Mutating a minibinder against cytochrome c from Methylococcaceae

The starting design is a helical minibinder of 85 residues, and its target is a cytochrome c from Methylococcaceae.

Target sequence: MFKKILLAGFFFALAGTVTPSHAEVDEDFMQTVEDTHKSLASNLATQTTENAVTDAKLLEGYFAEIEAFFVKKPDAQDGVDWSKKSRELVSQIITTLAANDFEGAQKAHAELGRTCKDCHRKYNDD

Starting binder: MSEKEEAEEIVEQFEKLPLSVQLMFIRNLKRGFQKRGLTPEINEALIALIESKDPEKRIKALEILLKNMPVEEIAKLMQKAIKSQ

Predicted complex (target, then binder):
């Protein structure tokens, strides 16, 4: 069994001294969602399928987390509904990519952008 | 340390993170690979990290990533995801 002191100490010291935010969906996470949505637009336009699938799989995970956030939030059923619609649109992006239907994927991607904008407009001040 | 041992340690730390931080780390990895070459093999490894709950599959994915990115840089990208929360 090899000693892991140098590498393990590096990871443990940094992870152990940084307190993760309790707000699992915060402004930095939402920036990551927006950046990934923009990355997907580029990969759809250039038809780089594997890169686009990776972006869509990340978005799928992001919106599952966002839905869970709104489910816990009092009086936020419209946030839940927007998150569910977003997950449906991401599923549609993945399905159309698997069929090499880039036009369909771009349409679902654009609708996802409008759905995200609507949710942000309401909950941006929370 | 071998790439397998490095991958095992990274997966151990990864599995302790909240899911939102895990996803941000994987996004940071994807961005890091865009400079180095985001090949189909790298994309498959990233997707395995996103989707798999099996530590063995996660370790194999990280071994692939480590062939193309030093462990120190992968650790830095994980720290970045942790600190952004």
């Amino acid at each position: 069994m090899f000693k892991k002191i140098l590498l393990a100490g590096f990871f443990f010291a940094l992870a152990g001294t940084v307190t993760p935010s309790h707000a699992e969906v915060d402004e930095d996470f939402m920036q990551t969602v927006e950046d990934t949505h923009k990355s997907l637009a580029s990969n759809l336009a250039t038809q780089t399928t594997e890169n686009a699938v990776t972006d869509a799989k990340l978005l799928e995970g992001y919106f599952a987390e966002i839905e869970a956030f709104f489910v816990k939030k009092p009086d936020a059923q419209d946030g839940v509904d927007w998150s569910k619609k977003s997950r449906e649109l991401v599923s549609q992006i993945i399905t159309t990519l698997a069929a090499n239907d880039f036009e369909g994927a771009q349409k679902a991607h654009a609708e996802l952008g409008r759905t995200c904008k609507d949710c942000h407009r309401k909950y941006n001040d929370d | 340390m071998s790439e397998k041992e490095e991958a095992e340690e990274i997966v151990e730390q990864f599995e302790k993170l909240p899911l939102s931080v895990q996803l941000m780390f994987i996004r940071n990895l994807k961005r890091g690979f865009q400079k180095r070459g985001l090949t189909p093999e790298i994309n498959e490894a990233l997707i395995a990290l996103i989707e798999s709950k099996d530590p063995e599959k996660r370790i194999k994915a990280l071994e692939i990533l480590l062939k193309n990115m030093p462990v120190e840089e992968i650790a830095k990208l994980m720290q970045k995801a942790i600190k952004s929360q």

All structures and binding effects described here come from computation, and none has been measured in a lab.

The binder lays helix 2 across a helical face of the target. Binder S20 and M24 sit on target F29, while binder L19, L23 and I26 cover target E65, G61, Y62 and L58. Binder R27 and K30 form salt bridges with target D35 and D55, respectively. Next to these, helix 3 meets the target between E50 and L58. Helices 1 and 5 hold a separate hydrophobic patch near the target's N-terminus, made of L7, F10, F11 and L14.

Every mutation is in the binder. Each mutant is built on and compared with the current lead, meaning the best design so far.

1. K30L/Q85R is predicted to be unfavorable for binding. Leucine at 30 in helix 2 still touches target T54 but cannot replace the lysine's salt bridge to D55, and binder I47 comes off T54. At the C-terminus, R85 gains a backbone hydrogen bond to target D28. Leaving D55 without its partner is a plausible cause, though the two mutations are not separated. The starting design remains the lead.

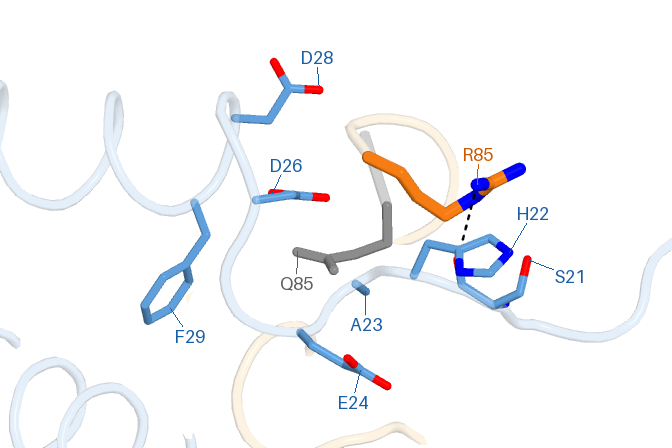
Q85R near target E24, D26, D28 and F29, with the old side chain in gray, the new one in orange and target residues in blue. In every panel, a dashed line is a polar contact in that particular model; the text counts only contacts that most of the models share.

2. When you put R27Y/K30Y into the binder, predicted affinity for the target rises. Both helix 2 salt bridges go, and Y27 keeps the arginine's contact with target T32 but not L58. Y30, however, hydrogen-bonds to target N43, D55 and the backbone of N51, and lies against T54, D55 and L58. A ring tipped with a hydroxyl seems to suit this partly polar, partly greasy site, although the gain belongs to the pair. This mutant becomes the current lead.

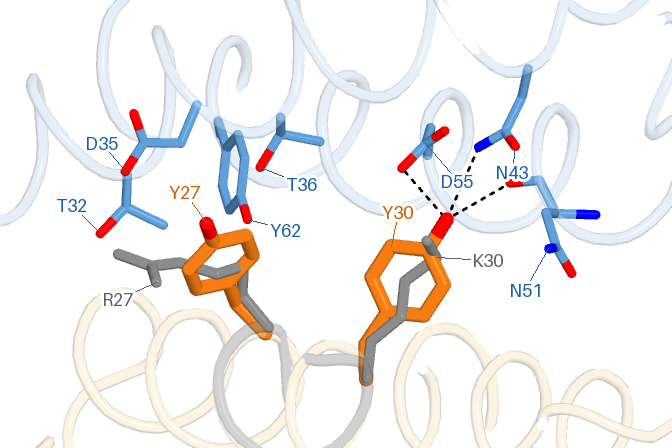
R27Y and K30Y with target T32, D35, N43, N51 and D55.

3. Provided L19R is present, the binder's hold on the target is expected to tighten. Near the start of helix 2, arginine rests against target E65, as leucine does. A positive charge is probably a better neighbor for that carboxylate, though no salt bridge shows up. Binder I10 and P18 also pick up contacts with target F11 and E24, respectively. L19R is carried forward with both tyrosines.

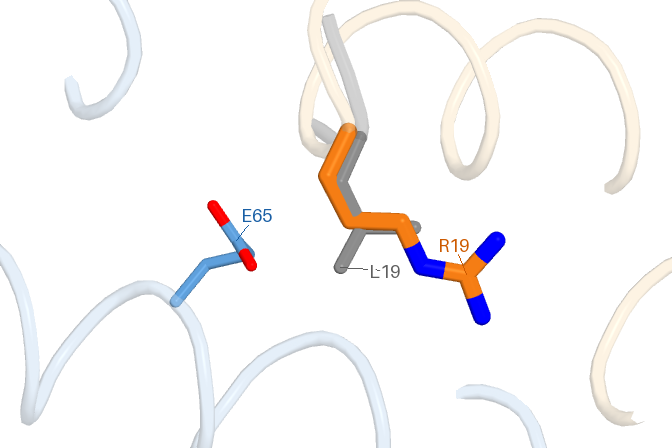
L19R beside target E65.

4. If the lead is mutated to carry E6A/Q13R, it is predicted to bind just as strongly. Position 6 in helix 1 has little to do with the target either way. Position 13 moves from target F11 to L14 and A15, which may be an even trade. The contact of binder P18 with target E24 and the hydrogen bond from Y30 to target N43 drop out at no evident cost. Neither mutation is kept.

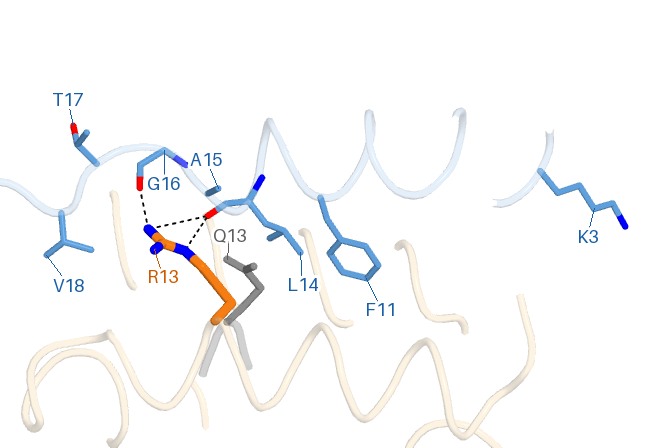
Q13R with target F11, L14 and A15.

5. With Y30W, the modelled binder appears to bind less tightly. The indole still covers target T54, D55 and L58 and hydrogen-bonds to D55, but the bonds to target N43 and the N51 backbone are gone. Binder L38 also leaves N51, among other packing losses, and new hydrogen bonds from binder Y27 and Q85 do not compensate. This single mutation suggests that a well-placed hydroxyl matters more here than a larger ring. Y30 stays.

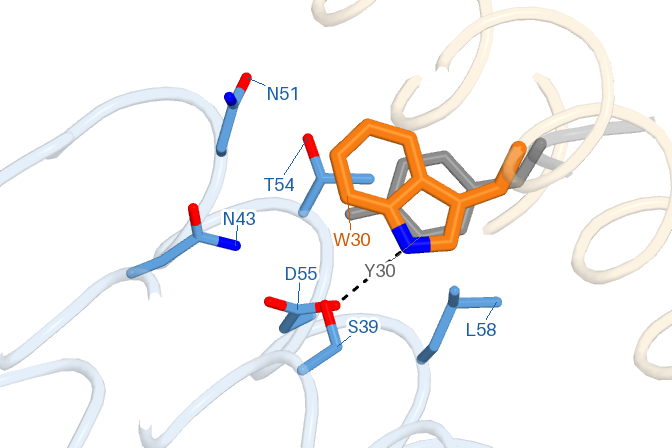
Y30W among target N43, N51, T54, D55 and L58.

6. Against the current lead, Q34E/V71E likely ties on predicted binding. Position 34 in helix 2 only grazes target S39, whether as an amide or an acid. In helix 5, glutamate gives up the valine's contact with target L7, unsurprisingly for a charge beside a leucine. That hydrophobic contact seems dispensable, and the lead is unchanged.

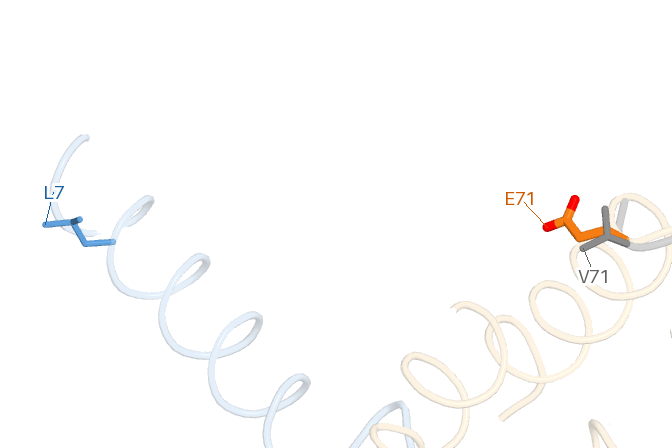
V71E and target L7.

7. P18F/Y27H has no predicted effect on binding. In the loop before helix 2, F18 keeps target P20 but loses E24. H27 stays on target T32 and adds hydrogen bonds to T36 and Y62, while binder R31 forms a salt bridge with target D35. Losses at target F11, T32 and N43, from binder I10, M24 and Y30 respectively, may offset those gains. The pair is not adopted.

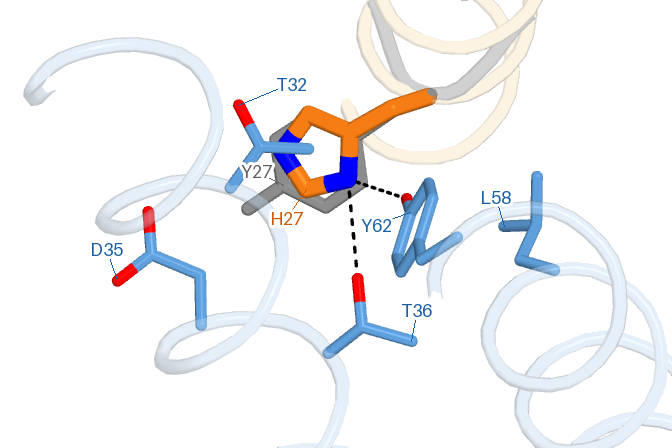
Y27H with target T32, D35, T36 and Y62.

8. When you put P18Y/R19K into the binder, computed affinity holds. Y18 touches the same target residues as the proline, P20 and E24, and K19 takes over the arginine's place against target E65. This fits the idea that position 19 benefits from a positive charge of either kind, although lysine is not tested alone. The lead keeps P18 and R19.

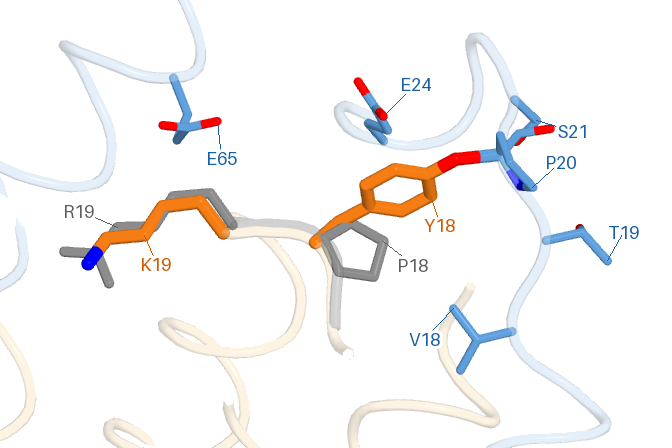
P18Y and R19K with target P20, E24 and E65.

9. With S20N/I82W present, the binder's grip is expected to stay the same. At the start of helix 2, N20 keeps the hydrogen bond to the backbone of target E24 and the packing against E24 and F29, but loses the serine's bond to the E24 side chain. In helix 5, W82 stays on target L14 and extends to V18. The extra hydrophobic reach brings no net gain, so the lead stands.

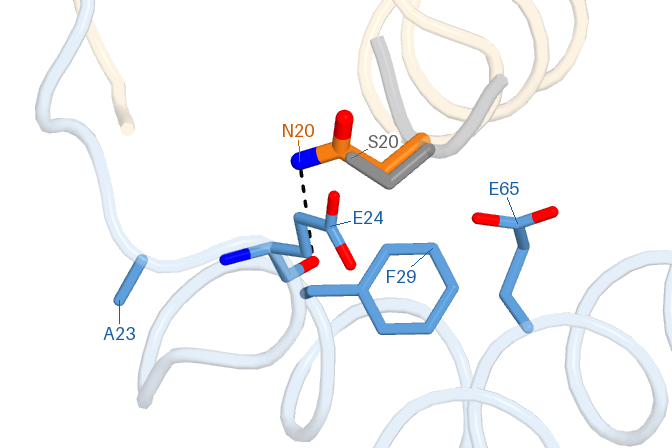
S20N near target A23, E24 and F29.

10. If you make K16I, the binder is predicted to bind just as strongly. Neither lysine nor isoleucine at this helix 1 position makes lasting contact with the target, so the added hydrophobic surface presumably has nothing there to bury against. It is not carried forward.

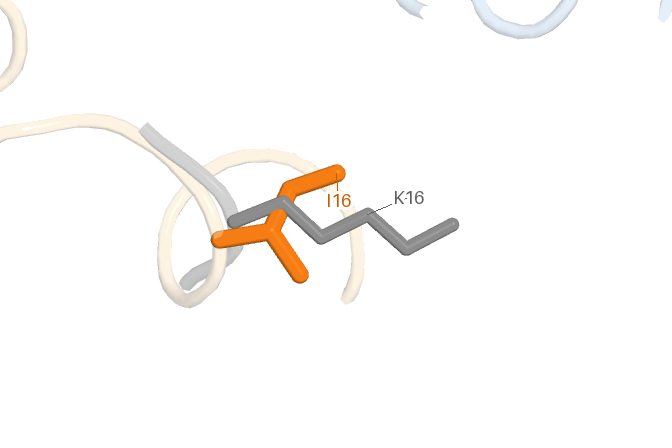
K16I, with no target residue near enough to draw.

11. With K16E, the binder appears to bind just as tightly in the prediction. Glutamate only brushes target A15, which offers no charged partner. Away from the mutation, binder M1 gains target K3, while binder P18 leaves target E24 and Y30 loses its bond to target N43. Position 16 seems indifferent to charge, and the lysine stays.

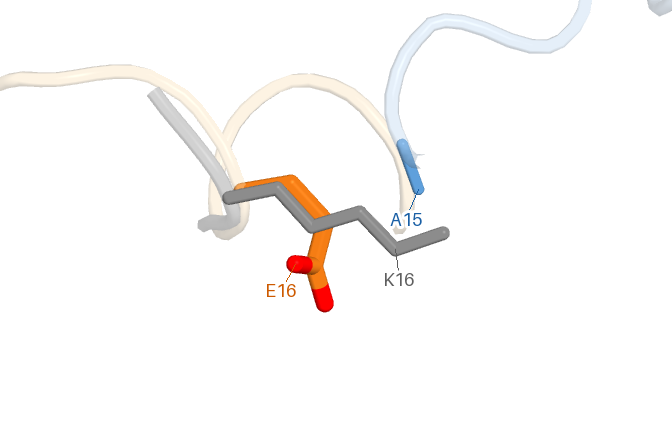
K16E and target A15.

12. Against the current lead, R19L/Y30L likely loses on computed binding. L19 still touches target E65, but with no charge to complement it. L30 retains only target T54, giving up all the tyrosine's hydrogen bonds and its packing against D55 and L58. Since R19L undoes an earlier gain, the loss cannot be pinned on position 30 alone, and both probably contribute. R19 and Y30 remain.

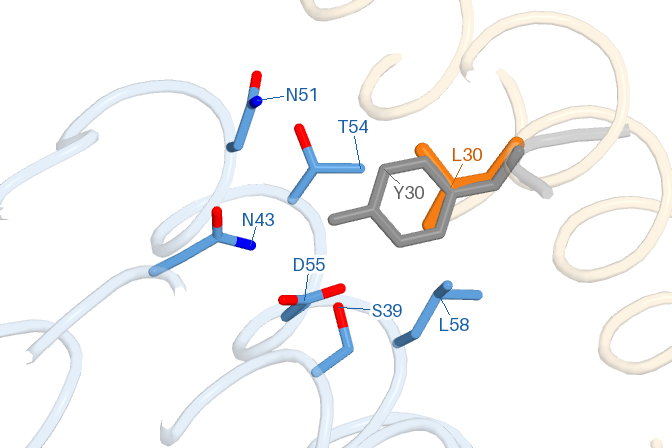
Y30L with target N43, N51, T54, D55 and L58.

13. E9R/I82L comes out neutral for predicted binding. In the lead, E9 on helix 1 scarcely reaches target K4, and arginine there finds no stable partner. On helix 5, leucine loses the isoleucine's contact with target L14. The tie suggests that this contact contributes little, and neither mutation is retained.

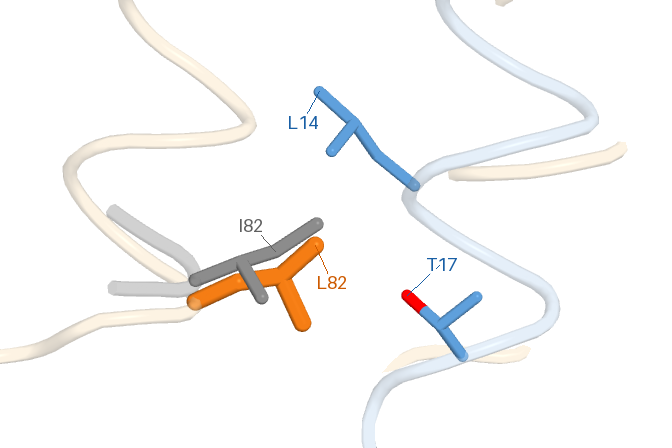
I82L near target L14 and T17.

14. When you put I82Y into the binder, modelled affinity is about the same. Tyrosine sits on target L14 as isoleucine does and finds no new partner, while binder L38 slips off target N51. With tryptophan, leucine and tyrosine all appearing in ties, side-chain size at 82 seems to matter little. The lead keeps I82.

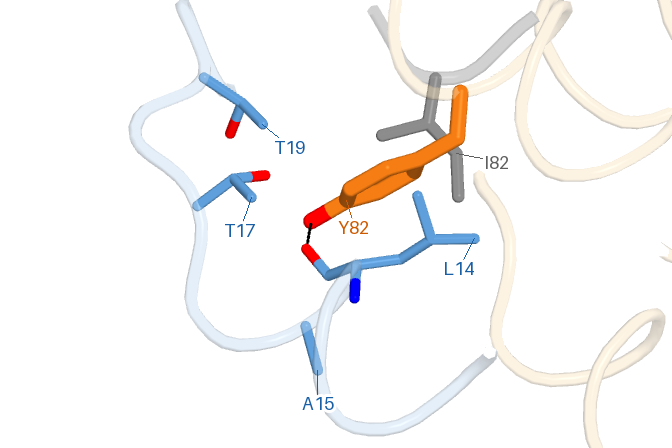
I82Y with target L14, A15, T17 and T19.

15. With L38N in place, the binder's hold is expected to stay level. In the loop between helices 2 and 3, leucine's packing against target N51 gives way to a hydrogen bond with the same residue. Amides pair well, but they must shed water to do so, which may be why the exchange comes out even. L38 stays.

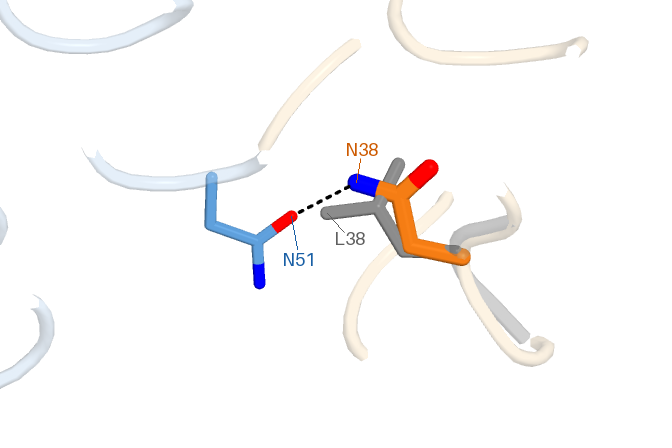
L38N beside target N51.

16. If the lead takes A75Q, it is predicted to bind about as strongly. The small alanine on helix 5 nestles against target F10 and F11, whereas glutamine makes no lasting contact. The binder shifts on the target, with I10 and Q13 leaving target F11 and M24 leaving target T32. A longer, polar side chain probably fits poorly here, and the contacts do not explain why that costs nothing. The lead is unchanged.

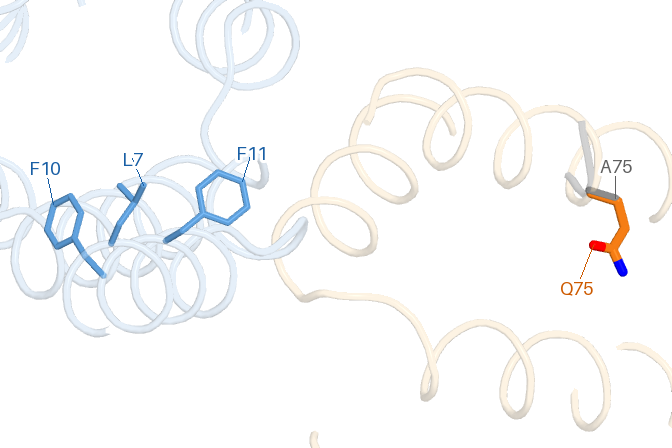
A75Q with target L7, F10 and F11.

17. With Q13N, the modelled binder appears to bind just as tightly. The shorter amide on helix 1 keeps target F11 and adds L14. Meanwhile binder I10 loses target F11, M24 loses target T32, and Y30 loses its bond to target N43. As with arginine at 13, the contacts rearrange with no net benefit, and Q13 is kept.

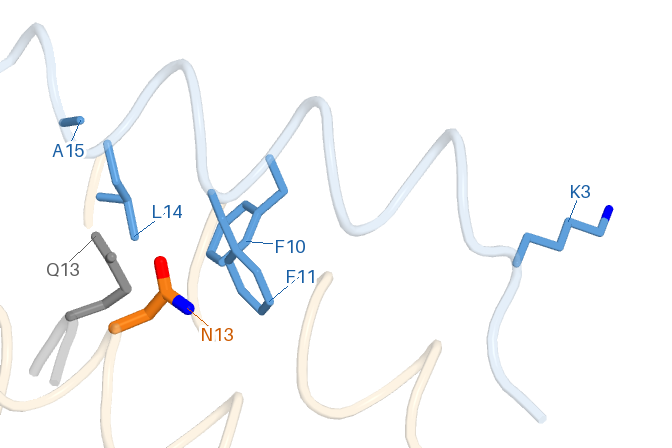
Q13N near target F10, F11 and L14.

18. Against the current lead, L17W/V71R is a likely tie in predicted binding. Loop residue W17 settles onto target V18, which leucine only skims, while R71 lets go of target L7. The binder repositions, bringing M24 to target D28 and taking Q13, A75 and I82 off target F11, F10 and L14. The target's N-terminal patch again seems to tolerate different arrangements. Neither mutation goes forward.

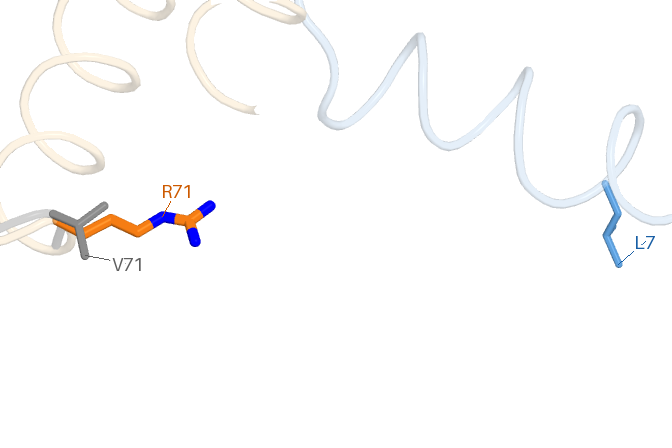
V71R and target L7.

19. E9M/Q79M makes no appreciable difference to computed binding. On helix 1, M9 lies against target K4, L7 and A8, where glutamate hardly reaches K4. On helix 5, M79 keeps target L14 and adds F10. Flexible, nonpolar methionines are a reasonable match for this patch, but binder I10 loses target F11 and Y30 loses its bond to target N43. The added packing yields no net gain, and the lead stays as it is.

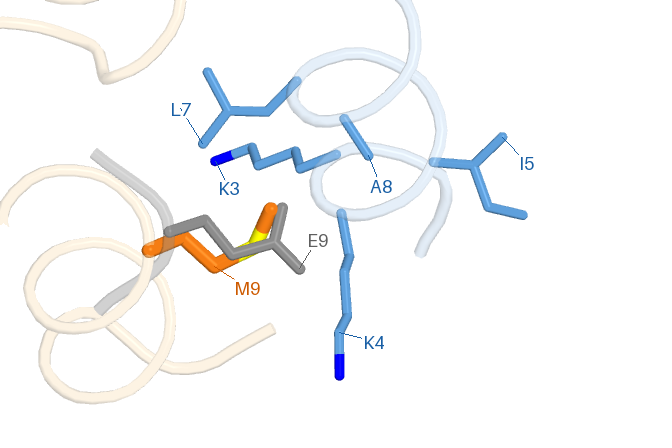
E9M with target K4, L7 and A8.

The best design overall is mutant 3, which carries L19R/R27Y/K30Y. It is predicted to bind far better than the starting design, and its interface is modelled with confidence.

Final binder: MSEKEEAEEIVEQFEKLPRSVQLMFIYNLYRGFQKRGLTPEINEALIALIESKDPEKRIKALEILLKNMPVEEIAKLMQKAIKSQ

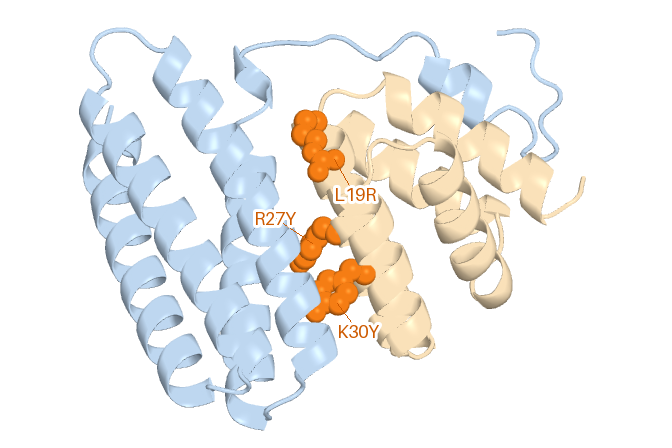
The final complex, with the target in pale blue, the binder in pale orange and the side chains changed by L19R/R27Y/K30Y as orange spheres.

The predictions favor matching binder helix 2 to the polar and acidic residues it crosses. At position 30 they prefer tyrosine, which covers target T54 and L58 while hydrogen-bonding to D55 and the N51 backbone. Its bond to target N43 disappears in several ties and looks less important. At position 19 they favor a positive side chain beside target E65, with arginine the best supported and lysine apparently acceptable. Position 27, over target T32, carries tyrosine, but its own contribution is never isolated, and histidine is tolerated in a double mutant.

The rest of the main interface comes from binder S20 on target E24, the hydrophobic L23, M24, I26, I47 and I50, binder N43 bonding to target N51 and T54, and binder E51 pairing with target K57. Apart from S20, these are never mutated, so keeping them is a cautious default.

The predictions argue against tryptophan at 30, against leucine at 19, and probably against leucine at 30, which appears only in double mutants that fare worse. They give no reward for the changes tried in helices 1 and 5 or in the loops, even when those add packing on the target's N-terminal segment. Among the positions explored, modelled binding responds most to a well-placed aromatic hydroxyl near target D55 and a complementary charge near target E65.